Designing a minibinder against a MarR family regulator

The target is a DNA-binding MarR family transcriptional regulator from Verrucomicrobiaceae.

Target sequence: MDPSDHLPQHVAWRLFLTVHALAVRGIDQGLRDHAPLSLDDYDVLLTLQEAPDGSLRMSELAEAVLLSNGGMTRRVARLLEKGYLKKTQSLDDARVFRVGLTRRGRRALEASWVAYRPLIESHFATHLSDAEARQFGEWMQRLLDHLGGPAHRGLLERQVTDAPQSPA

Starting binder sequence: SELLEEIRETLEELYERDPRFREKFGSIDLDELIEKSRDFAIFGYEVSEEAAEIDEDKGDEVFDLFMRAYEEIEKYRAENQ

Predicted structure:
Amino acid sequence: MDPSDHLPQHVAWRLFLTVHALAVRGIDQGLRDHAPLSLDDYDVLLTLQEAPDGSLRMSELAEAVLLSNGGMTRRVARLLEKGYLKKTQSLDDARVFRVGLTRRGRRALEASWVAYRPLIESHFATHLSDAEARQFGEWMQRLLDHLGGPAHRGLLERQVTDAPQSPA
Amino acid sequence: SELLEEIRETLEELYERDPRFREKFGSIDLDELIEKSRDFAIFGYEVSEEAAEIDEDKGDEVFDLFMRAYEEIEKYRAENQ
């Protein structure tokens, strides 16, 4: 047995992986039961709402939500069919499409937050003190600084959450 | 509250303008939904989707009204826990 296989860092990884999988499963089920959007659909719409111009090229969206282009293509097609997204050609290259959030998509996103917020609380947030959550955020931001691309920088400093942006 | 009265007036206006609204939503007990604020918010979303088929601005107006009222209900409950 290699003693390094049981270092606290390896134990922490197994715990992180397990908690994440279980929380995501439970939260996604709650959203499917009580909201217009599944968790994955919520992630797409929120990412678009957060984009500087409210739209992204398909490749930018795929990078931000970590889905493959093939998986993202099917998801976007479904969301377009539901009227939550709209599609326009890029001004720079007519072969490149941008996707953006519609007004119907905005309402679906905000309605889904009503269910999503308490699910985050019951599966994660209420089990940590303020101090514990801040420490966890520092650890996660350090890992993101090493791992992440431009879409995931500065989340802690900007206090980013999954809450949708308020209308002005 | 004023927002809840405004919601009742808005629903009655919709019911008078379009029989589809009364057929779809008229049997819903709004006071009962207010007891479960999440159900109230989802109801508001559903009404807003039907209103949007008439006029997208009306859809946004109805939705935003319900969401403001939902936030008031949640605030009242938090203060009286």

Every structure and outcome here is computed rather than measured, with effects on binding judged by a model's score for the interface.

What happens when we change the binder's phenylalanine 63 to glutamate? Its ring rests against target Arg107, Glu110 and Ala111.

Prediction: The mutant is far inferior to the starting design by the score, and the model cannot place it reliably. The replacement probably removes important nonpolar packing while bringing negative charge near Glu110.

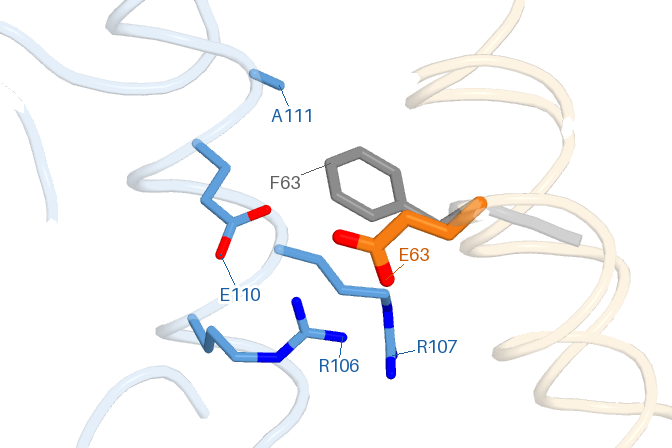
Phenylalanine 63 to glutamate, laid onto the earlier pose, with the old side chain gray, the new one orange, and target Arg106, Arg107, Glu110 and Ala111 blue. Each close-up shows one of several predicted models, with close polar atoms joined by dashes; the text goes by what most predictions agree on, which may be fewer bonds.

Suppose we change glutamate 49 to arginine and tyrosine 70 to asparagine? The glutamate forms salt bridges with target Arg104 and Arg107, and the tyrosine lies against target Val114.

Prediction: By the score, this mutant is inferior. Binder Arg49 puts like charge beside Arg104, and Asn70 hardly reaches Val114. Either repulsion or lost packing could be responsible.

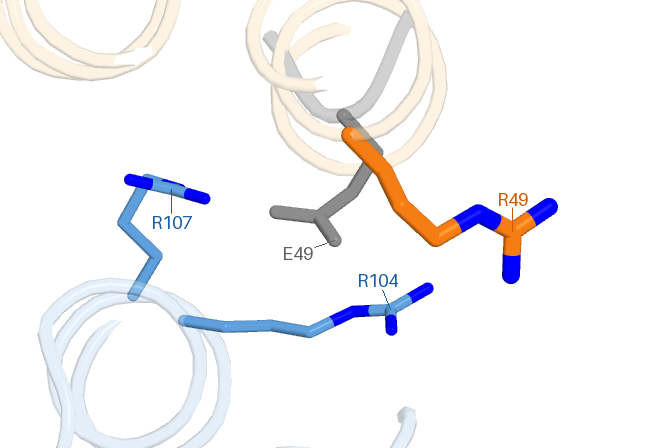
Glutamate 49 to arginine, with target Arg104 and Arg107.

What about glycine 59 to aspartate, at a binder position that only grazes target Arg107?

Prediction: It is far inferior by the score, with no dependable binding arrangement. An acid near arginine looks attractive, but there may be too little room for a side chain.

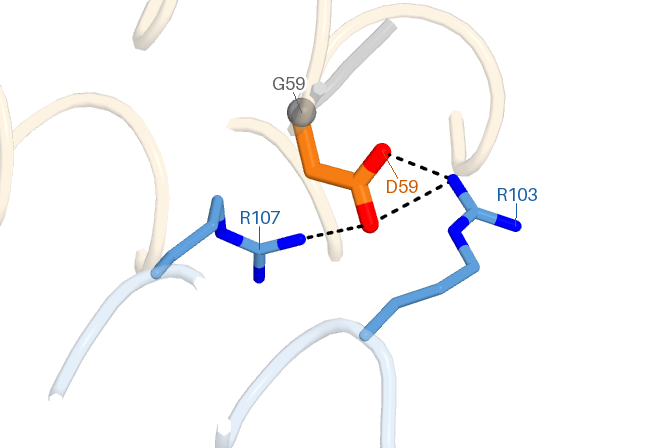
Glycine 59 to aspartate, with target Arg103 and Arg107.

How does aspartate 57 to leucine fare? The aspartate makes a salt bridge with target Arg103.

Prediction: The score rates it inferior. Leucine only brushes Arg103, so the binder apparently gives up a useful charge pair for little in return.

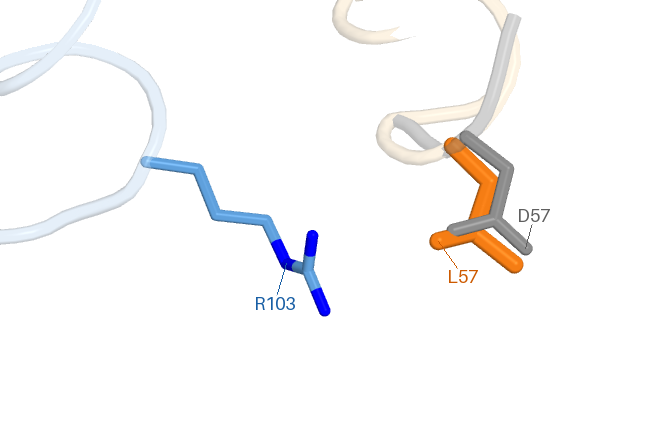
Aspartate 57 to leucine, with target Arg103.

What if we combine isoleucine 42 to leucine with tyrosine 70 to phenylalanine? The isoleucine lightly touches target His34, Pro36 and Ala111, while the tyrosine meets target Val114.

Prediction: The score is about level, so we keep the starting design. Binder Leu42 settles against target His34, Ala35 and Pro36, and Phe70 still covers Val114, but binder Arg38 loses its packing. Gains and losses may cancel.

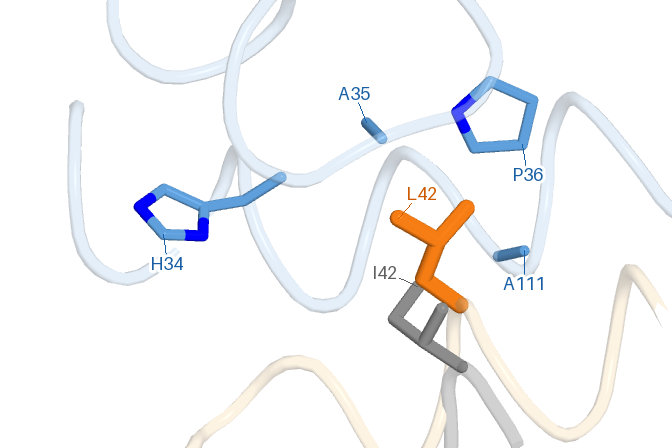
Isoleucine 42 to leucine, with target His34, Ala35, Pro36 and Ala111.

What follows from phenylalanine 21 to valine with arginine 38 to threonine? The phenylalanine has no lasting target contact, and the arginine leans on target Val114 and Pro118.

Prediction: This mutant is superior by the score and becomes the best design so far. Binder Thr38 meets target Val114 and Ala115, binder Ile42 now rests on target Ala111, and Val21 makes no steady contact. A shorter, uncharged residue may suit this nonpolar patch, though we cannot separate the two replacements.

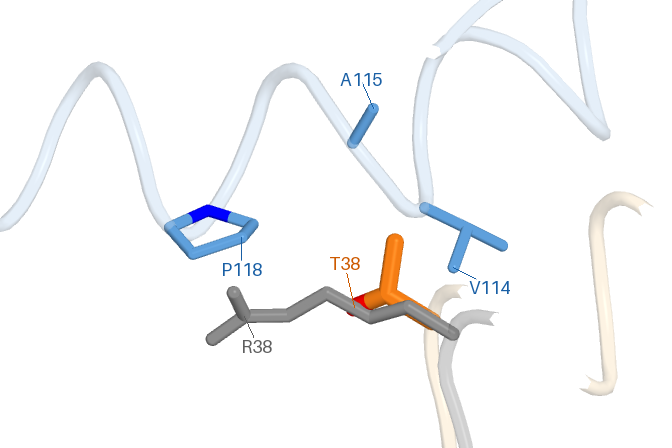
Arginine 38 to threonine, with target Val114, Ala115 and Pro118.

Building on that, what does isoleucine 54 to glutamate do? This binder residue has no steady contact with the target.

Prediction: It is superior by the score, and we carry it forward. Glu54 makes no steady contact either, and the new packing on target Ala115 and Ala111 fades. The contacts do not explain the gain, although added negative charge might suit an arginine-rich surface.

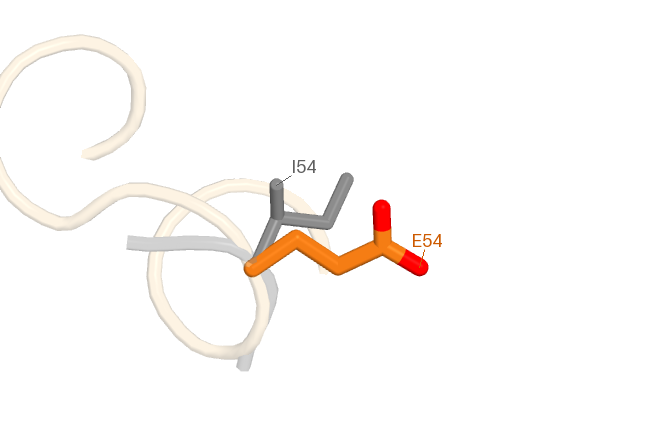
Isoleucine 54 to glutamate, with no target residue close enough to draw.

How about glycine 59 to tyrosine? The binder's glycine is still just within reach of target Arg107.

Prediction: By the score, it is far inferior to the best design so far. The tyrosine finds no lasting partner on the target. Since aspartate also fares badly here, limited space is a plausible explanation for both.

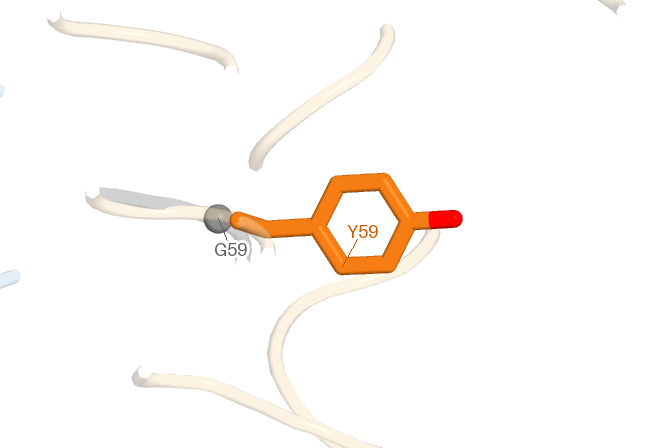
Glycine 59 to tyrosine, with no target residue close enough to draw.

What happens with tyrosine 45 to valine and phenylalanine 63 to threonine? The tyrosine sits against target Pro36, Arg107, Ala108 and Ala111, and the phenylalanine against target Arg107, Glu110 and Ala111.

Prediction: The mutant is far inferior by the score, and its placement is uncertain. Two short, branched side chains probably cannot fill the space the rings occupy, but each one's share of the loss is unknown.

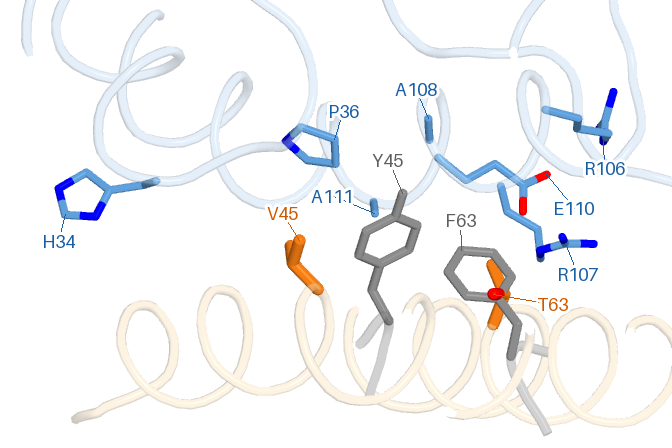
Tyrosine 45 to valine and phenylalanine 63 to threonine, with target residues including Pro36, Arg107, Ala108, Glu110 and Ala111.

What do we get from aspartate 31 to glutamate and glutamate 72 to leucine? Neither binder residue touches the target consistently.

Prediction: The score is essentially unchanged, and neither replacement is kept. Both new side chains also lack steady contacts, which likely explains the indifference.

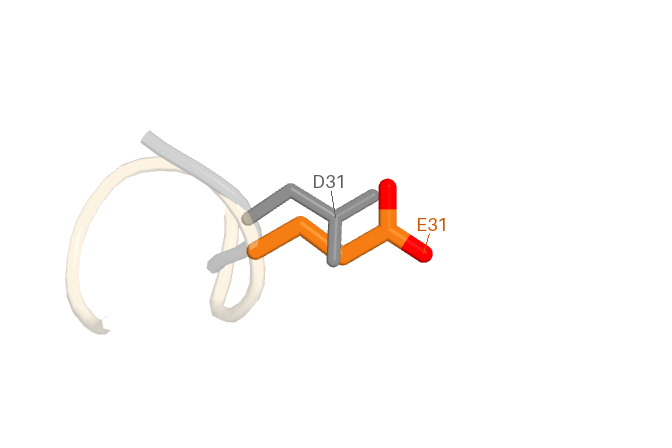
Aspartate 31 to glutamate, with no target residue close enough to draw.

Suppose we pair alanine 41 to serine with aspartate 60 to leucine? The alanine nestles against target Val114, and the aspartate forms salt bridges with target Arg103, Arg106 and Arg107.

Prediction: This pair is far inferior by the score, and no reliable complex emerges. Leaving the arginine cluster without its central acid is a likely cause, though a polar serine beside Val114 may contribute.

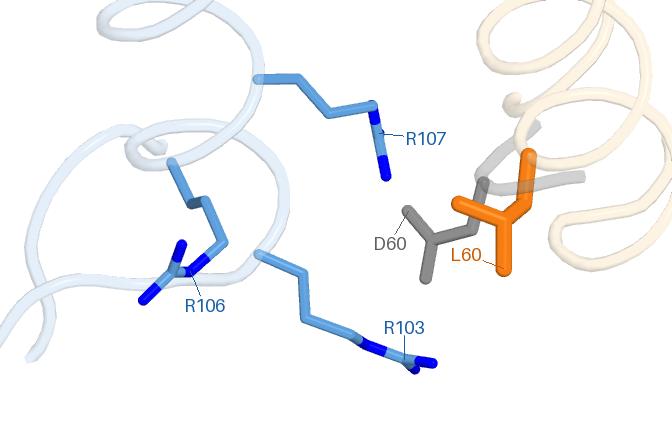
Aspartate 60 to leucine, with target Arg103, Arg106 and Arg107.

What of serine 48 to glutamate? The binder's serine makes only glancing contact with target Arg107.

Prediction: The score marks it far inferior, and the model cannot dock it with confidence. Despite its complementary charge, the longer side chain may crowd Arg107 and the binder residues around it.

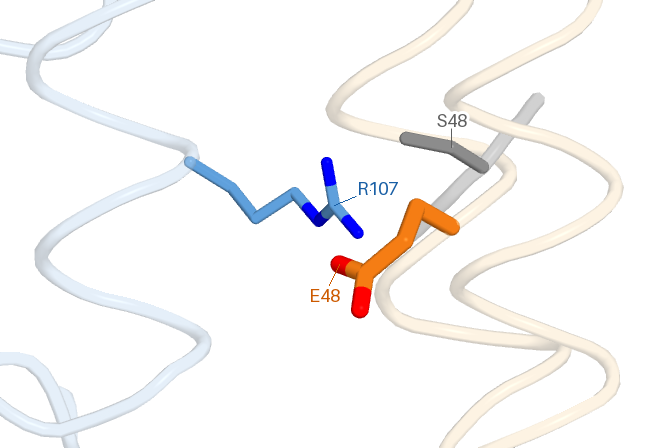
Serine 48 to glutamate, with target Arg107.

How do alanine 41 to lysine and glutamate 56 to leucine fare together? The alanine touches target Val114, while the glutamate lies along target Arg103 and pairs with Arg107.

Prediction: They are far inferior by the score, with no trustworthy placement. Lysine brings charge to a nonpolar contact and leucine cannot make the salt bridge, so either could be the cause.

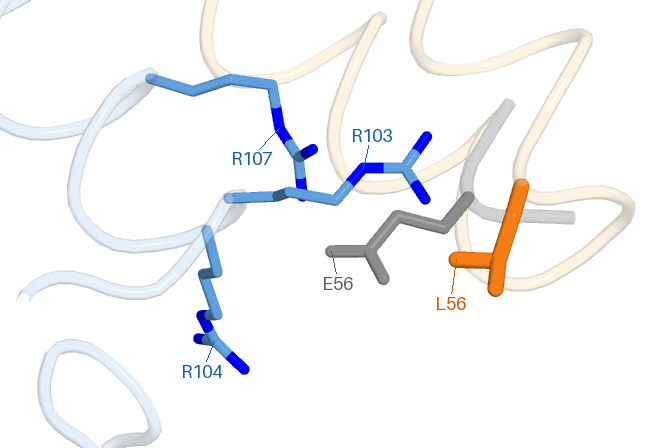
Glutamate 56 to leucine, laid onto the earlier pose, with target Arg103, Arg104 and Arg107.

What if serine 48 to proline accompanies aspartate 60 to leucine? The serine skims target Arg107, and the aspartate engages target Arg103, Arg106 and Arg107.

Prediction: Again the mutant is far inferior by the score and has no settled position. Proline may distort the binder's helix, and leucine cannot balance the arginines' charge.

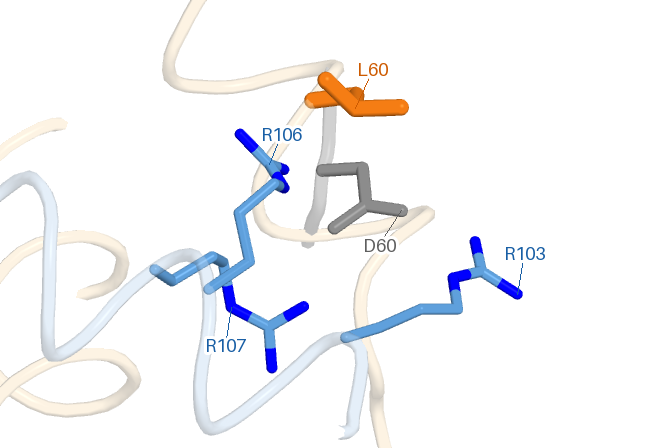
Aspartate 60 to leucine, laid onto the earlier pose, with target Arg103, Arg106 and Arg107.

What about phenylalanine 63 to tyrosine with glutamate 74 to aspartate? The ring contacts target Arg107, Glu110 and Ala111, and the glutamate only just reaches target Arg117.

Prediction: The result is inferior by the score. Binder Tyr63 hydrogen-bonds to Glu110 and the backbone of Arg107 and Ala111, and Asp74 pairs with Arg117. However, the ring now packs only against Arg107, and binder Asp64 loses its salt bridge to target Arg106. The new polar contacts seem not to repay those losses.

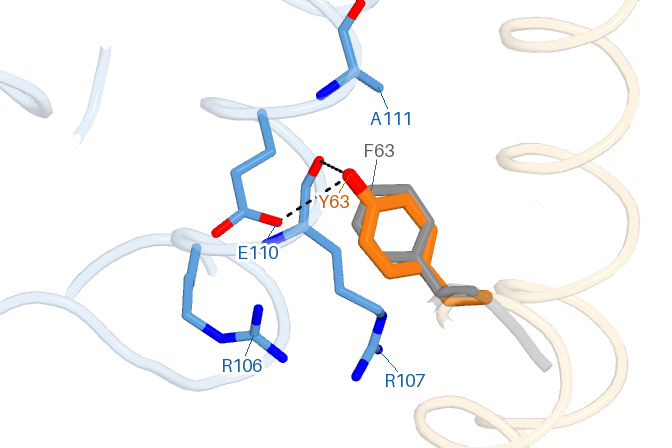
Phenylalanine 63 to tyrosine, with target Arg106, Arg107, Glu110 and Ala111.

What does aspartate 60 to isoleucine do alone? We are again replacing the partner of target Arg103, Arg106 and Arg107.

Prediction: By the score, it is far inferior. Isoleucine merely rests on Arg103, and binder Glu56 and Asp57 lose their salt bridges too. This single replacement suggests that Asp60 anchors the charged network, consistent with both mutants carrying leucine there.

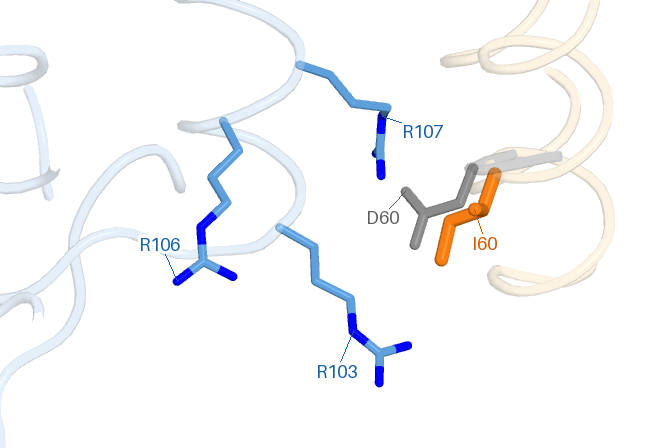
Aspartate 60 to isoleucine, with target Arg103, Arg106 and Arg107.

What happens when isoleucine 42 to leucine comes with lysine 75 to arginine? The isoleucine grazes target His34 and Ala111, and the lysine has no lasting target contact.

Prediction: This mutant is superior by the score and becomes the best design so far. Binder Leu42 packs against His34 and Ala111, while Arg75 makes no steady contact. Leucine's shape may fit better, but it brought no net gain alongside Phe70 in the starting design, so the credit remains uncertain.

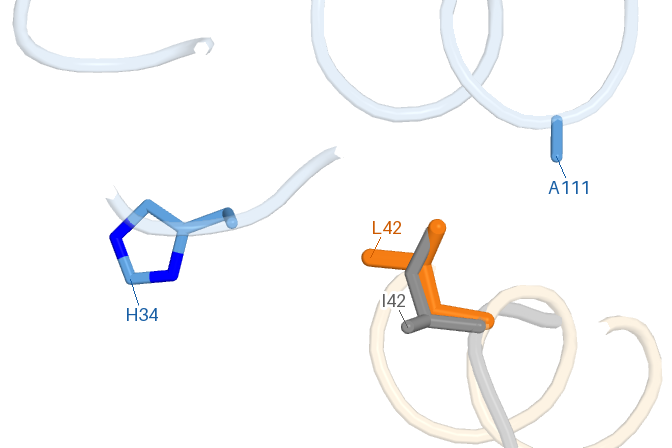
Isoleucine 42 to leucine, with target His34 and Ala111.

And alanine 41 to methionine with glutamate 49 to tyrosine? The alanine abuts target Val114, and the glutamate pairs with target Arg104 and Arg107.

Prediction: The score finds this mutant inferior. Binder Met41 keeps the Val114 contact, and Tyr49 packs against and hydrogen-bonds to Arg104. Yet the salt bridges from position 49 vanish, as does one between binder Glu71 and target Arg117. Lost charge pairing plausibly outweighs the added packing.

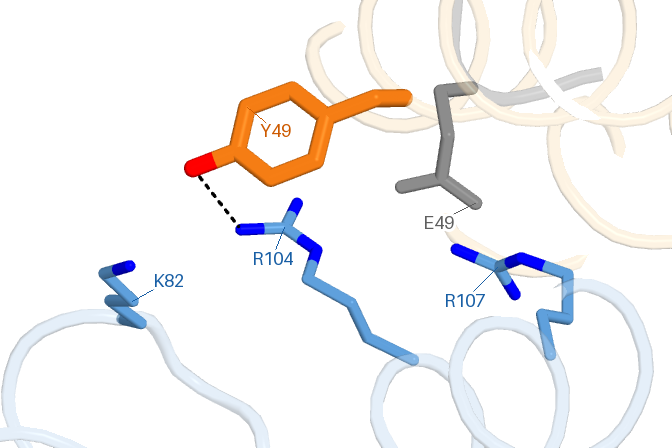
Glutamate 49 to tyrosine, with target Lys82, Arg104 and Arg107.

The best design overall carries phenylalanine 21 to valine, arginine 38 to threonine, isoleucine 42 to leucine, isoleucine 54 to glutamate and lysine 75 to arginine. It is far superior to the start by the score, with a confidently predicted interface.

Final binder sequence: SELLEEIRETLEELYERDPRVREKFGSIDLDELIEKSTDFALFGYEVSEEAAEEDEDKGDEVFDLFMRAYEEIERYRAENQ

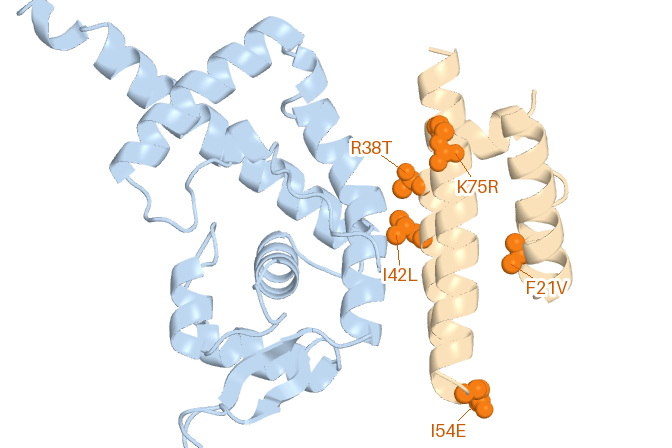
The whole final complex, with the target pale blue, the binder pale orange and side chains that differ from the start as orange spheres.

What, then, does this target want? The predictions favor acidic side chains facing its Arg103, Arg104, Arg106 and Arg107. Binder Asp60 has the strongest support, followed by Asp57, with Glu49, Glu56 and Asp64 completing the network and Glu71 reaching target Arg117.

Beside those charges, they favor aromatic rings at binder positions 45 and 63, against target Arg107 and Ala111, with phenylalanine apparently preferred at 63. Uncharged Thr38, Ala41, Met67 and Tyr70 cover target Val114, and Leu42 meets target His34 and Ala111.

The predictions argue against trading the interface acids for hydrophobic or basic residues, shrinking the central rings, or enlarging binder Ser48 and Gly59. Even beside an arginine, an added acid seems to need room to fit.